User: The target is a DUF4388 domain-containing protein from an Acidobacteriota bacterium, possibly just one domain of it, and the design is a 94-residue minibinder.

Target sequence: MELTPAQAAVLERFLKAGFKFVTLEHVERYLAIEKDGFVALLDPSDGRLNLFGQAGYRMGRGIGMLVESRAGKSFVWKSESVPATPQLVAAYEEFKAEVRGLLQPSRQ

Starting binder: MKSIKEKLKEYLEKKKFYDVKSIINFLKENGFTLIEEKKYGPDETSYFLKSKDGEHVLIIDDKDSIYISLPGLNVYVFLDKKEPPKFYFSDNEQ

Predicted complex (target, then binder):
């Protein structure tokens, strides 16, 4: 995958914040970034980096998506399920907020 | 005019059964073109669709589920194929 200088600068911010790149099935056209077990997808196709889909919880080679049922919240990937405890949900929300913050163009 | 998220939610709410071909046809009727179909095994296939406006839809179909990612960080649909079938739709947008 070839990146523009602007895209590379954004990704450097993620790396400095402790994110790493991962390779995941089905989503090879996007950049997958991971921190603390959570993953977000960045779409590079327009020369920028844009969020795509829902951030999730890494489950093997896939991304578990947060699902709510009568029994509570879980991260689900195919037939696998991980209970989303209140602590895990809070960490997930912090991850999403950090990703949004790092995508903002606001470095002084 | 309704977003593809709203149209898809209404479409799925009317259905009692789900299959990936019906969902792909629905998306084609709503301005999407199938760009890529990639197999990851006998029961696992992904589909990538694009609209004229550059919106992406990614569908992952496997034995037990259909997963649909839509534009935005928190927009998705998960279809559980277990009996009885269910779907879960994200209400968050960003």
């Amino acid at each position: 995958m070839e990146l523009t200088p602007a895209q590379a600068a954004v990704l450097e911010r993620f790396l400095k914040a402790g994110f790493k790149f991962v390779t995941l099935e089905h989503v090879e056209r996007y950049l997958a970034i991971e921190k603390d077990g959570f993953v977000a997808l960045l779409d590079p196709s327009d020369g920028r980096l844009n969020l795509f889909g829902q951030a999730g919880y890494r489950m093997g080679r896939g991304i578990g998506m947060l699902v709510e049922s009568r029994a509570g919240k879980s991260f689900v990937w195919k037939s696998e399920s991980v209970p989303a405890t209140p602590q895990l949900v809070a960490a997930y929300e912090e991850f999403k907020a950090e990703v949004r913050g790092l995508l903002q163009p606001s470095r002084q | 005019m309704k977003s593809i998220k709203e149209k898809l939610k209404e479409y799925l709410e009317k259905k009692k059964f789900y299959d990936v071909k019906s969902i792909i046809n629905f998306l084609k009727e709503n301005g999407f073109t199938l760009i890529e179909e990639k197999k990851y095994g006998p029961d696992e296939t992904s589909y990538f669709l694009k609209s004229k406006d550059g919106e992406h839809v990614l569908i992952i179909d496997d034995k037990d589920s259909i997963y649909i990612s839509l534009p935005g960080l928190n927009v998705y649909v998960f279809l559980d194929k277990k009996e009885p079938p269910k779907f879960y739709f994200s209400d968050n947008e960003q």

What is the site like?

Expert: The binder's strands meet hydrophobic target residues, including F52, M65 and V67, and a polar target loop running from E25 to Y30. All structures and outcomes here are computed rather than measured, by comparing predicted interfaces. Each variant of the binder is judged against the parent sequence, the best design so far.

User: What about Y to Q at position 40 with V to Y at position 75?

Expert: Binder Y40 lies against target E25, H26 and E28, hydrogen bonding to the last two, while V75 grazes target G53. The pair is predicted to diminish binding. No reliable pose emerges, so blaming the lost tyrosine contacts is tentative.

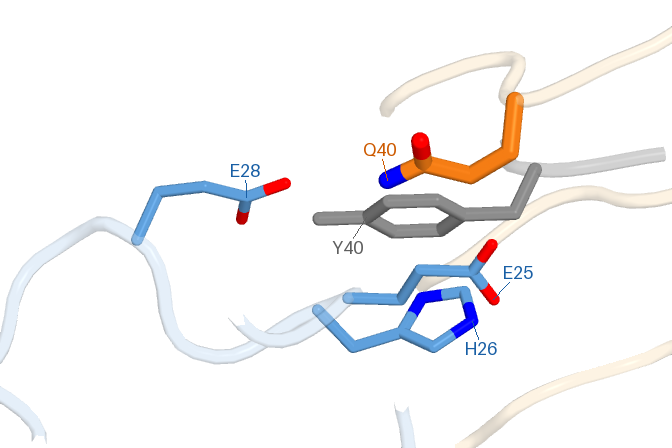
Y to Q at position 40 beside target E25, H26 and E28, with the old side chain gray, the new orange and the target's residues blue. Here and below, any dashes link polar atoms that lie close in one sampled model; the text counts only contacts that most of the models share.

User: And E to N at position 44, I to S at position 60 and Y to K at position 76?

Expert: Binder E44 contacts target H26 and K78, I60 meets target H26 and W77, and Y76 touches target Q54, M65 and L66. These edits are predicted to diminish binding greatly. The binder's placement becomes uncertain, perhaps because so much packing surface goes at once.

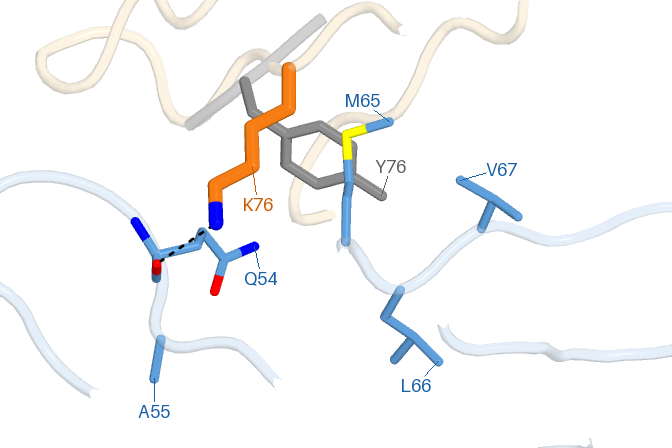
Y to K at position 76, with target Q54, A55, M65, L66 and V67.

User: How about L to S at position 58, D to S at position 64 and L to I at position 73?

Expert: Binder L58 rests on target F52, while the other two skim target S79 and G53 respectively. Predicted binding is essentially unchanged, so the parent sequence stays. Binder S58 still reaches target F52, and new contacts elsewhere may offset its smaller size.

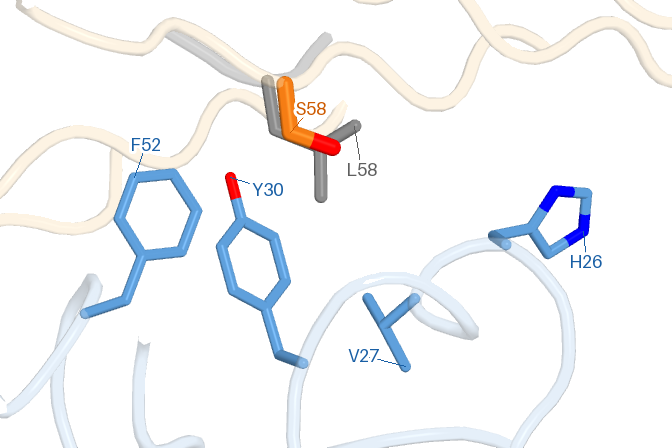
L to S at position 58, with target H26, V27, Y30 and F52.

User: What do E to R at position 44 and V to A at position 75 do?

Expert: Binder E44 forms a salt bridge with target K78, though it also lies near target E25; V75 brushes target G53. The variant is predicted to diminish binding sharply. It has no dependable pose, but arginine might repel the target lysine.

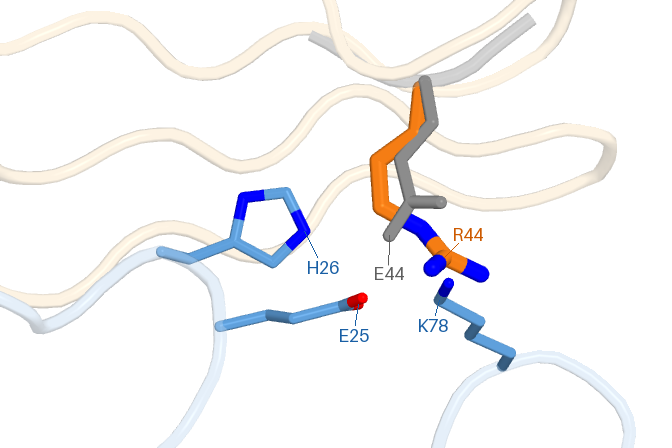
E to R at position 44, overlaid on the parent's pose, with target E25, H26 and K78.

User: And E to K at position 36, L to N at position 70 and Y to L at position 88?

Expert: Binder E36 pairs with target R29, L70 shares a backbone hydrogen bond with target G53, and Y88 covers target V67 and E68. Together the edits are predicted to diminish binding. The pose is unresolved; lysine facing arginine is one possible cause.

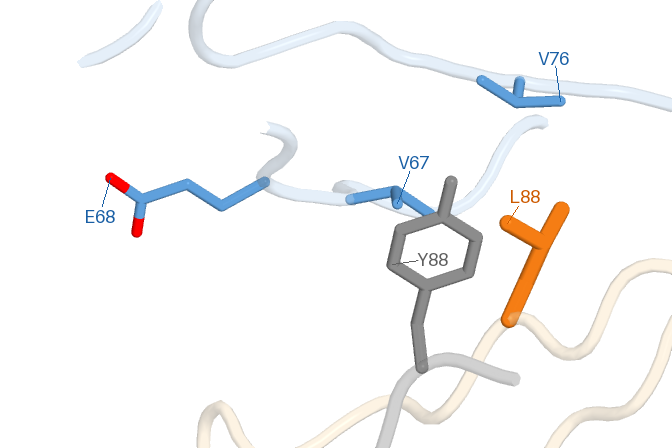
Y to L at position 88, with target V67, E68 and V76.

User: What about G to M at position 72?

Expert: This loop glycine only grazes target G53. Predicted binding stays about level, and the edit is not kept. Methionine finds no lasting partner, and the binder shifts, gaining one contact while losing others.

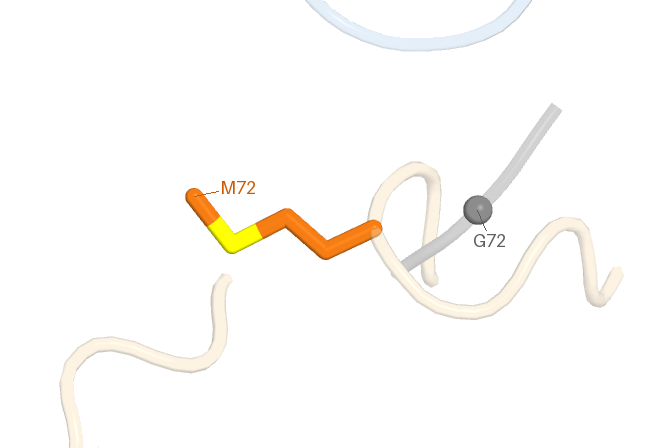
G to M at position 72, with the old binder overlaid on the new pose and no target residue near enough to draw.

User: And S to I at position 69?

Expert: The serine sits against target F52. This edit is predicted to boost binding, and it joins the parent sequence. Isoleucine meets the same ring, probably offering it more nonpolar surface. Elsewhere, binder K38 gains a salt bridge with target E28, and L58 reaches target V27.

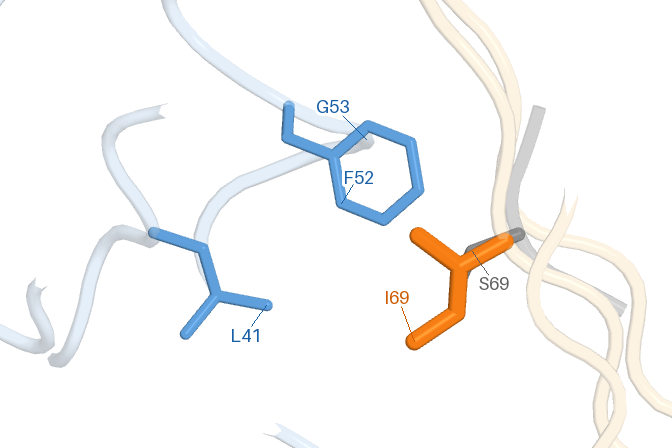
S to I at position 69, with target L41, F52 and G53.

User: How about H to Q at position 56, L to G at position 70 and Y to F at position 88?

Expert: Binder H56 hydrogen bonds to target Y30 and touches F52, L70 bonds to the target G53 backbone, and Y88 rests on target V67. A boost in binding is predicted, and all three carry forward. Binder Q56 hydrogen bonds to target Y30, D43 and S45, G70 makes only light contact, and F88 keeps target V67. The wider polar network may help, though this variant cannot separate the edits.

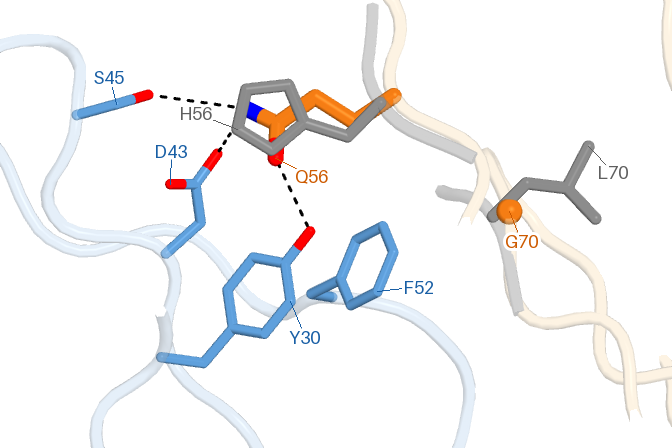
H to Q at position 56 and L to G at position 70, with target Y30, D43, S45 and F52.

User: What about S to T at position 46 with I to L at position 60?

Expert: Both old residues touch target H26, and I60 also meets target W77. The pair is predicted to boost binding and enters the parent sequence. Both still contact target H26, while the backbones of binder G70 and G72 gain hydrogen bonds to target G53 and Q54. The benefit may come from subtly better seating.

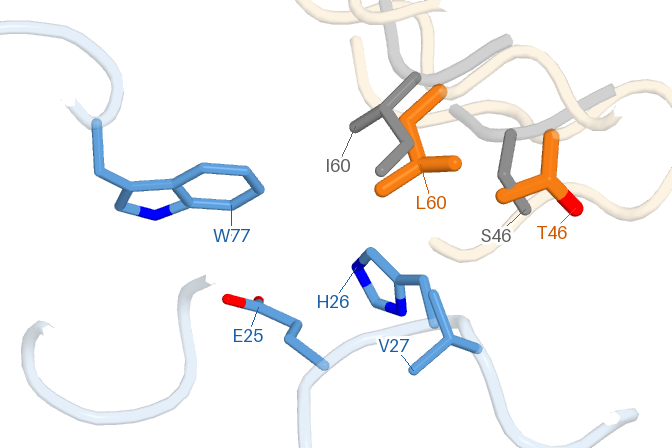
I to L at position 60 and S to T at position 46, with target E25, H26, V27 and W77.

User: And D to Q at position 62, N to R at position 74 and E to A at position 93?

Expert: Binder D62 pairs with target K78, N74 lies on target G53, Q54 and M65, and binder E93 skims target Q54. The prediction is diminished binding. Arginine retains most of the asparagine's contacts, but glutamine cannot keep the salt bridge, a plausible contributor.

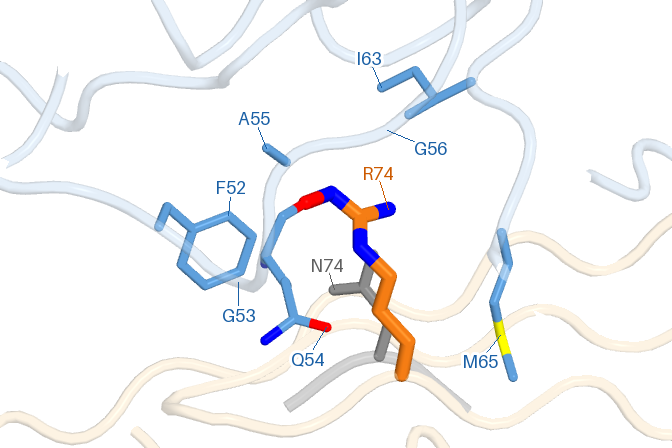
N to R at position 74, with target F52, G53, Q54, A55, G56, I63 and M65.

User: What does E to Y at position 36 do?

Expert: The glutamate forms a salt bridge with target R29. This edit alone is predicted to diminish binding greatly. Tyrosine touches that arginine and hydrogen bonds to it, which suggests that contact cannot substitute for negative charge.

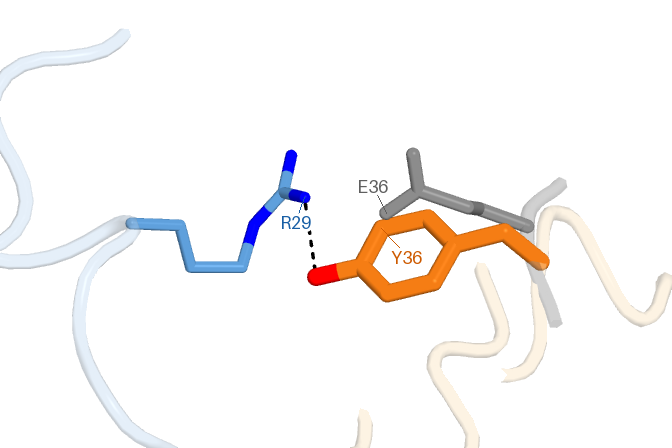
E to Y at position 36, with target R29.

User: And Q to S at position 56?

Expert: The glutamine bonds to target Y30, D43 and S45 and leans on F52. Serine is predicted to diminish binding. It only grazes target Y30 and F52, apparently too short to span the network.

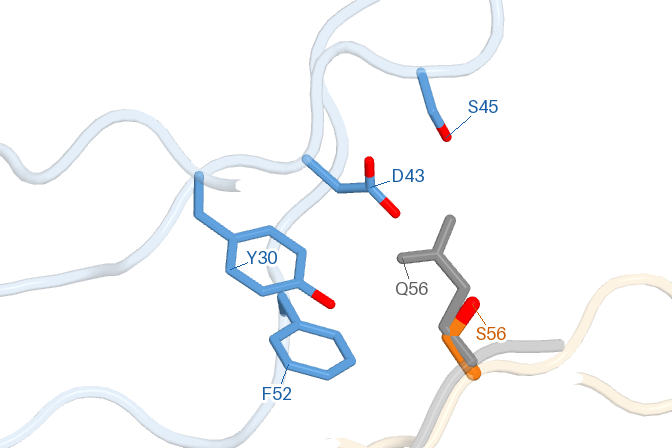
Q to S at position 56, with target Y30, D43, S45 and F52.

User: How about G to L at position 70?

Expert: The glycine shares a backbone hydrogen bond with target G53. Restoring leucine is predicted to diminish binding. That bond survives, but binder G72 loses its bond to target Q54, and D62 its salt bridge with target K78. Glycine may let the adjoining loop settle better.

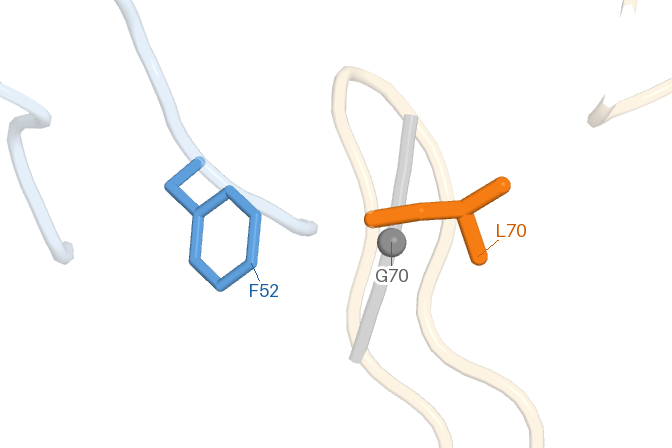
G to L at position 70, with target F52.

User: What about E to L at position 36, F to I at position 78 and N to Y at position 92?

Expert: Binder E36 pairs with target R29, F78 touches target V76, and N92 hydrogen bonds to target Q54 and E93. Little change in binding is predicted, so the parent sequence stands. The first two interactions fade, but tyrosine settles against target L51, Q54, K96 and R100, possibly compensating.

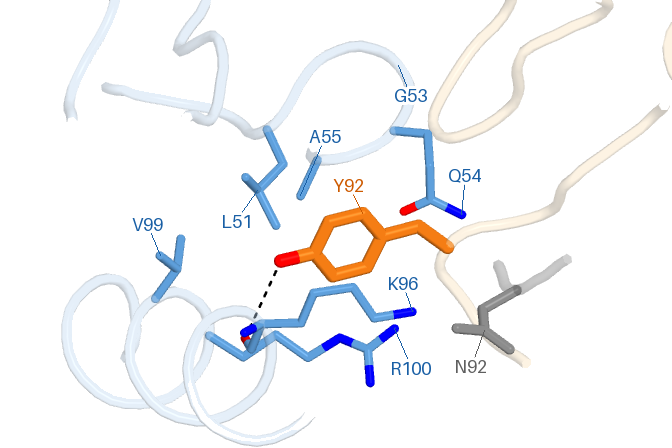
N to Y at position 92, with target residues including L51, Q54, K96 and R100.

User: And Q to E at position 56, F to V at position 88 and Q to R at position 94?

Expert: Binder Q56 bonds to target Y30, D43 and S45, F88 meets target V67, and Q94 brushes target Q54. Binding is predicted to diminish sharply. Valine keeps its partner and arginine finds none. Glutamate puts a negative charge beside target D43, a likely but not isolated cause.

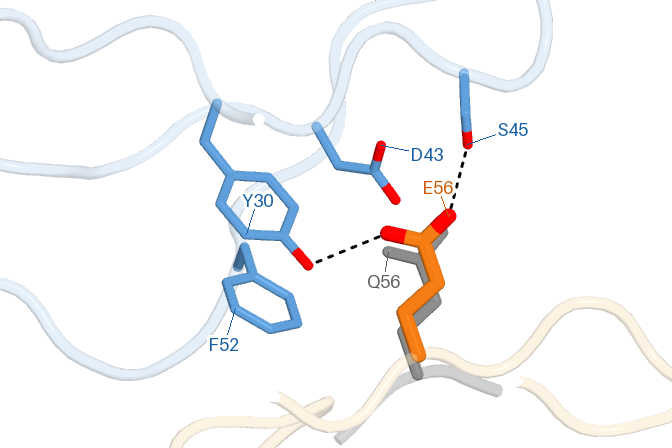
Q to E at position 56, with target Y30, D43, S45 and F52.

User: What do L to F at position 58 and F to H at position 89 do?

Expert: Binder L58 sits against target V27 and F52, while F89 hardly reaches target M65. The edits are predicted to diminish binding severely. Binder F58 adds contact with target Y30, but the pose moves and both G70 and G72 lose their backbone bonds. The ring may be too bulky here.

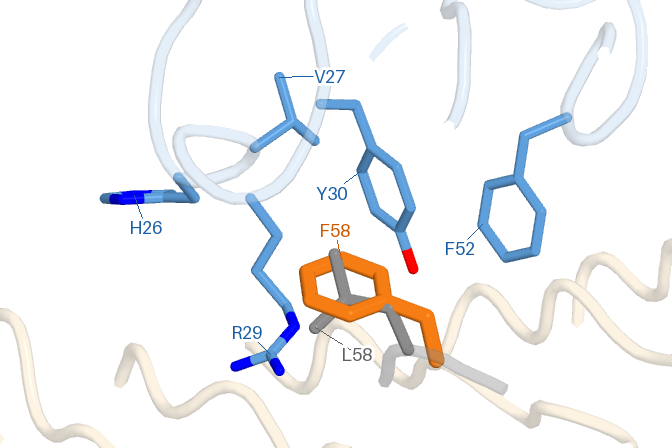
L to F at position 58, with target H26, V27, R29, Y30 and F52.

User: How about E to S at position 36, E to L at position 44 and I to V at position 69?

Expert: The glutamates pair with target R29 and K78, and the isoleucine rests on target F52. Greatly diminished binding is predicted. In a shifted pose, serine hydrogen bonds to target R29, leucine meets target H26 and valine keeps target F52. Losing the salt bridges probably contributes.

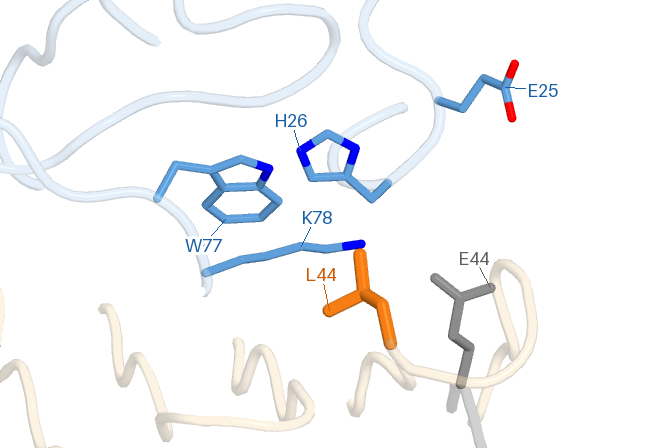
E to L at position 44, with target E25, H26, W77 and K78.

User: And L to V at position 58?

Expert: The leucine touches target V27 and F52. Valine is predicted to diminish binding. It trades target V27 for Y30, and binder T46 loses target H26. Shape may matter more than size, since serine was tolerated in an earlier combination.

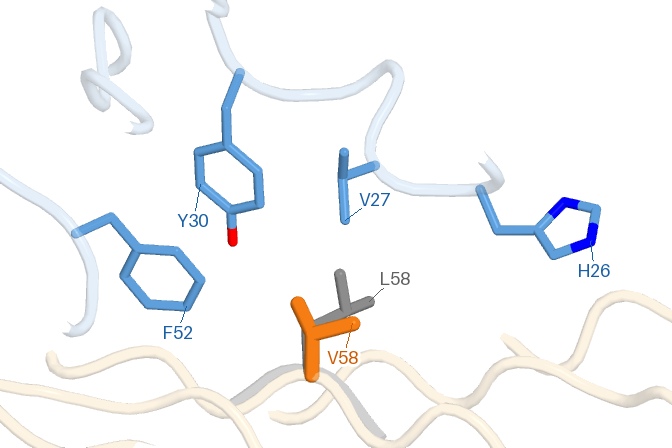
L to V at position 58, with target H26, V27, Y30 and F52.

User: What about E to N at position 93?

Expert: Binder E93 just brushes target Q54. Predicted binding holds about steady, and the edit is not kept. Asparagine is equally peripheral, which probably explains the indifference.

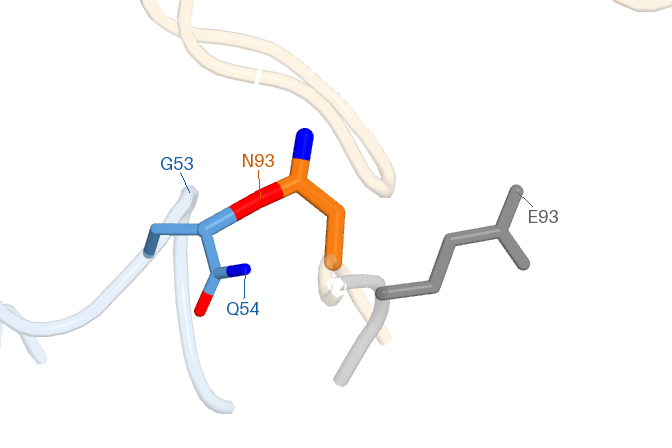
E to N at position 93, with target G53 and Q54.

User: Which design is best overall, and what does this target want?

Expert: The best carries T46, Q56, L60, I69, G70 and F88, which together are predicted to boost binding greatly over the start, with a confidently modelled interface.

Final binder: MKSIKEKLKEYLEKKKFYDVKSIINFLKENGFTLIEEKKYGPDETTYFLKSKDGEQVLILDDKDSIYIIGPGLNVYVFLDKKEPPKFFFSDNEQ

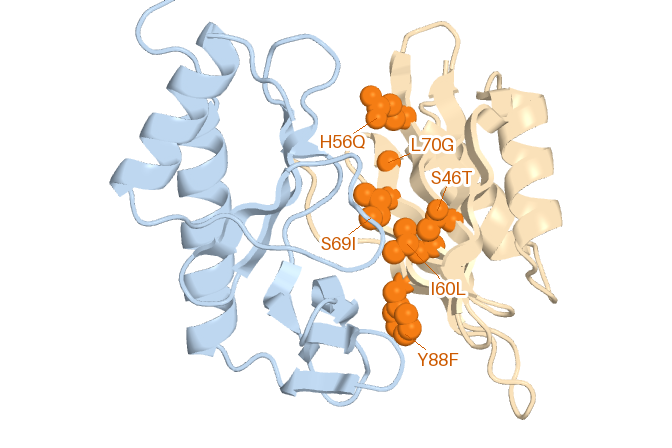
The whole final complex, with the target pale blue, the binder pale orange and side chains that differ from the start as orange spheres.

The predictions favor aliphatic side chains, binder L58 and I69, against target F52, and a long, neutral amide at position 56 to reach target Y30, D43 and S45. They prefer glycine at position 70, where the binder's backbone runs along target G53 and Q54. Binder Y40, T46 and L60 surround target H26, while the aromatic Y67, Y76, F78 and F88 cover the target patch around M65, V67 and V76.

They also favor an acid at position 36 facing target R29 and, on evidence from combined edits only, acids at positions 44 and 62 facing target K78. They argue against serine at position 56, valine at position 58 and giving up salt bridges without compensation. Less certainly, they discourage an acid beside target D43 and an aromatic ring at position 58.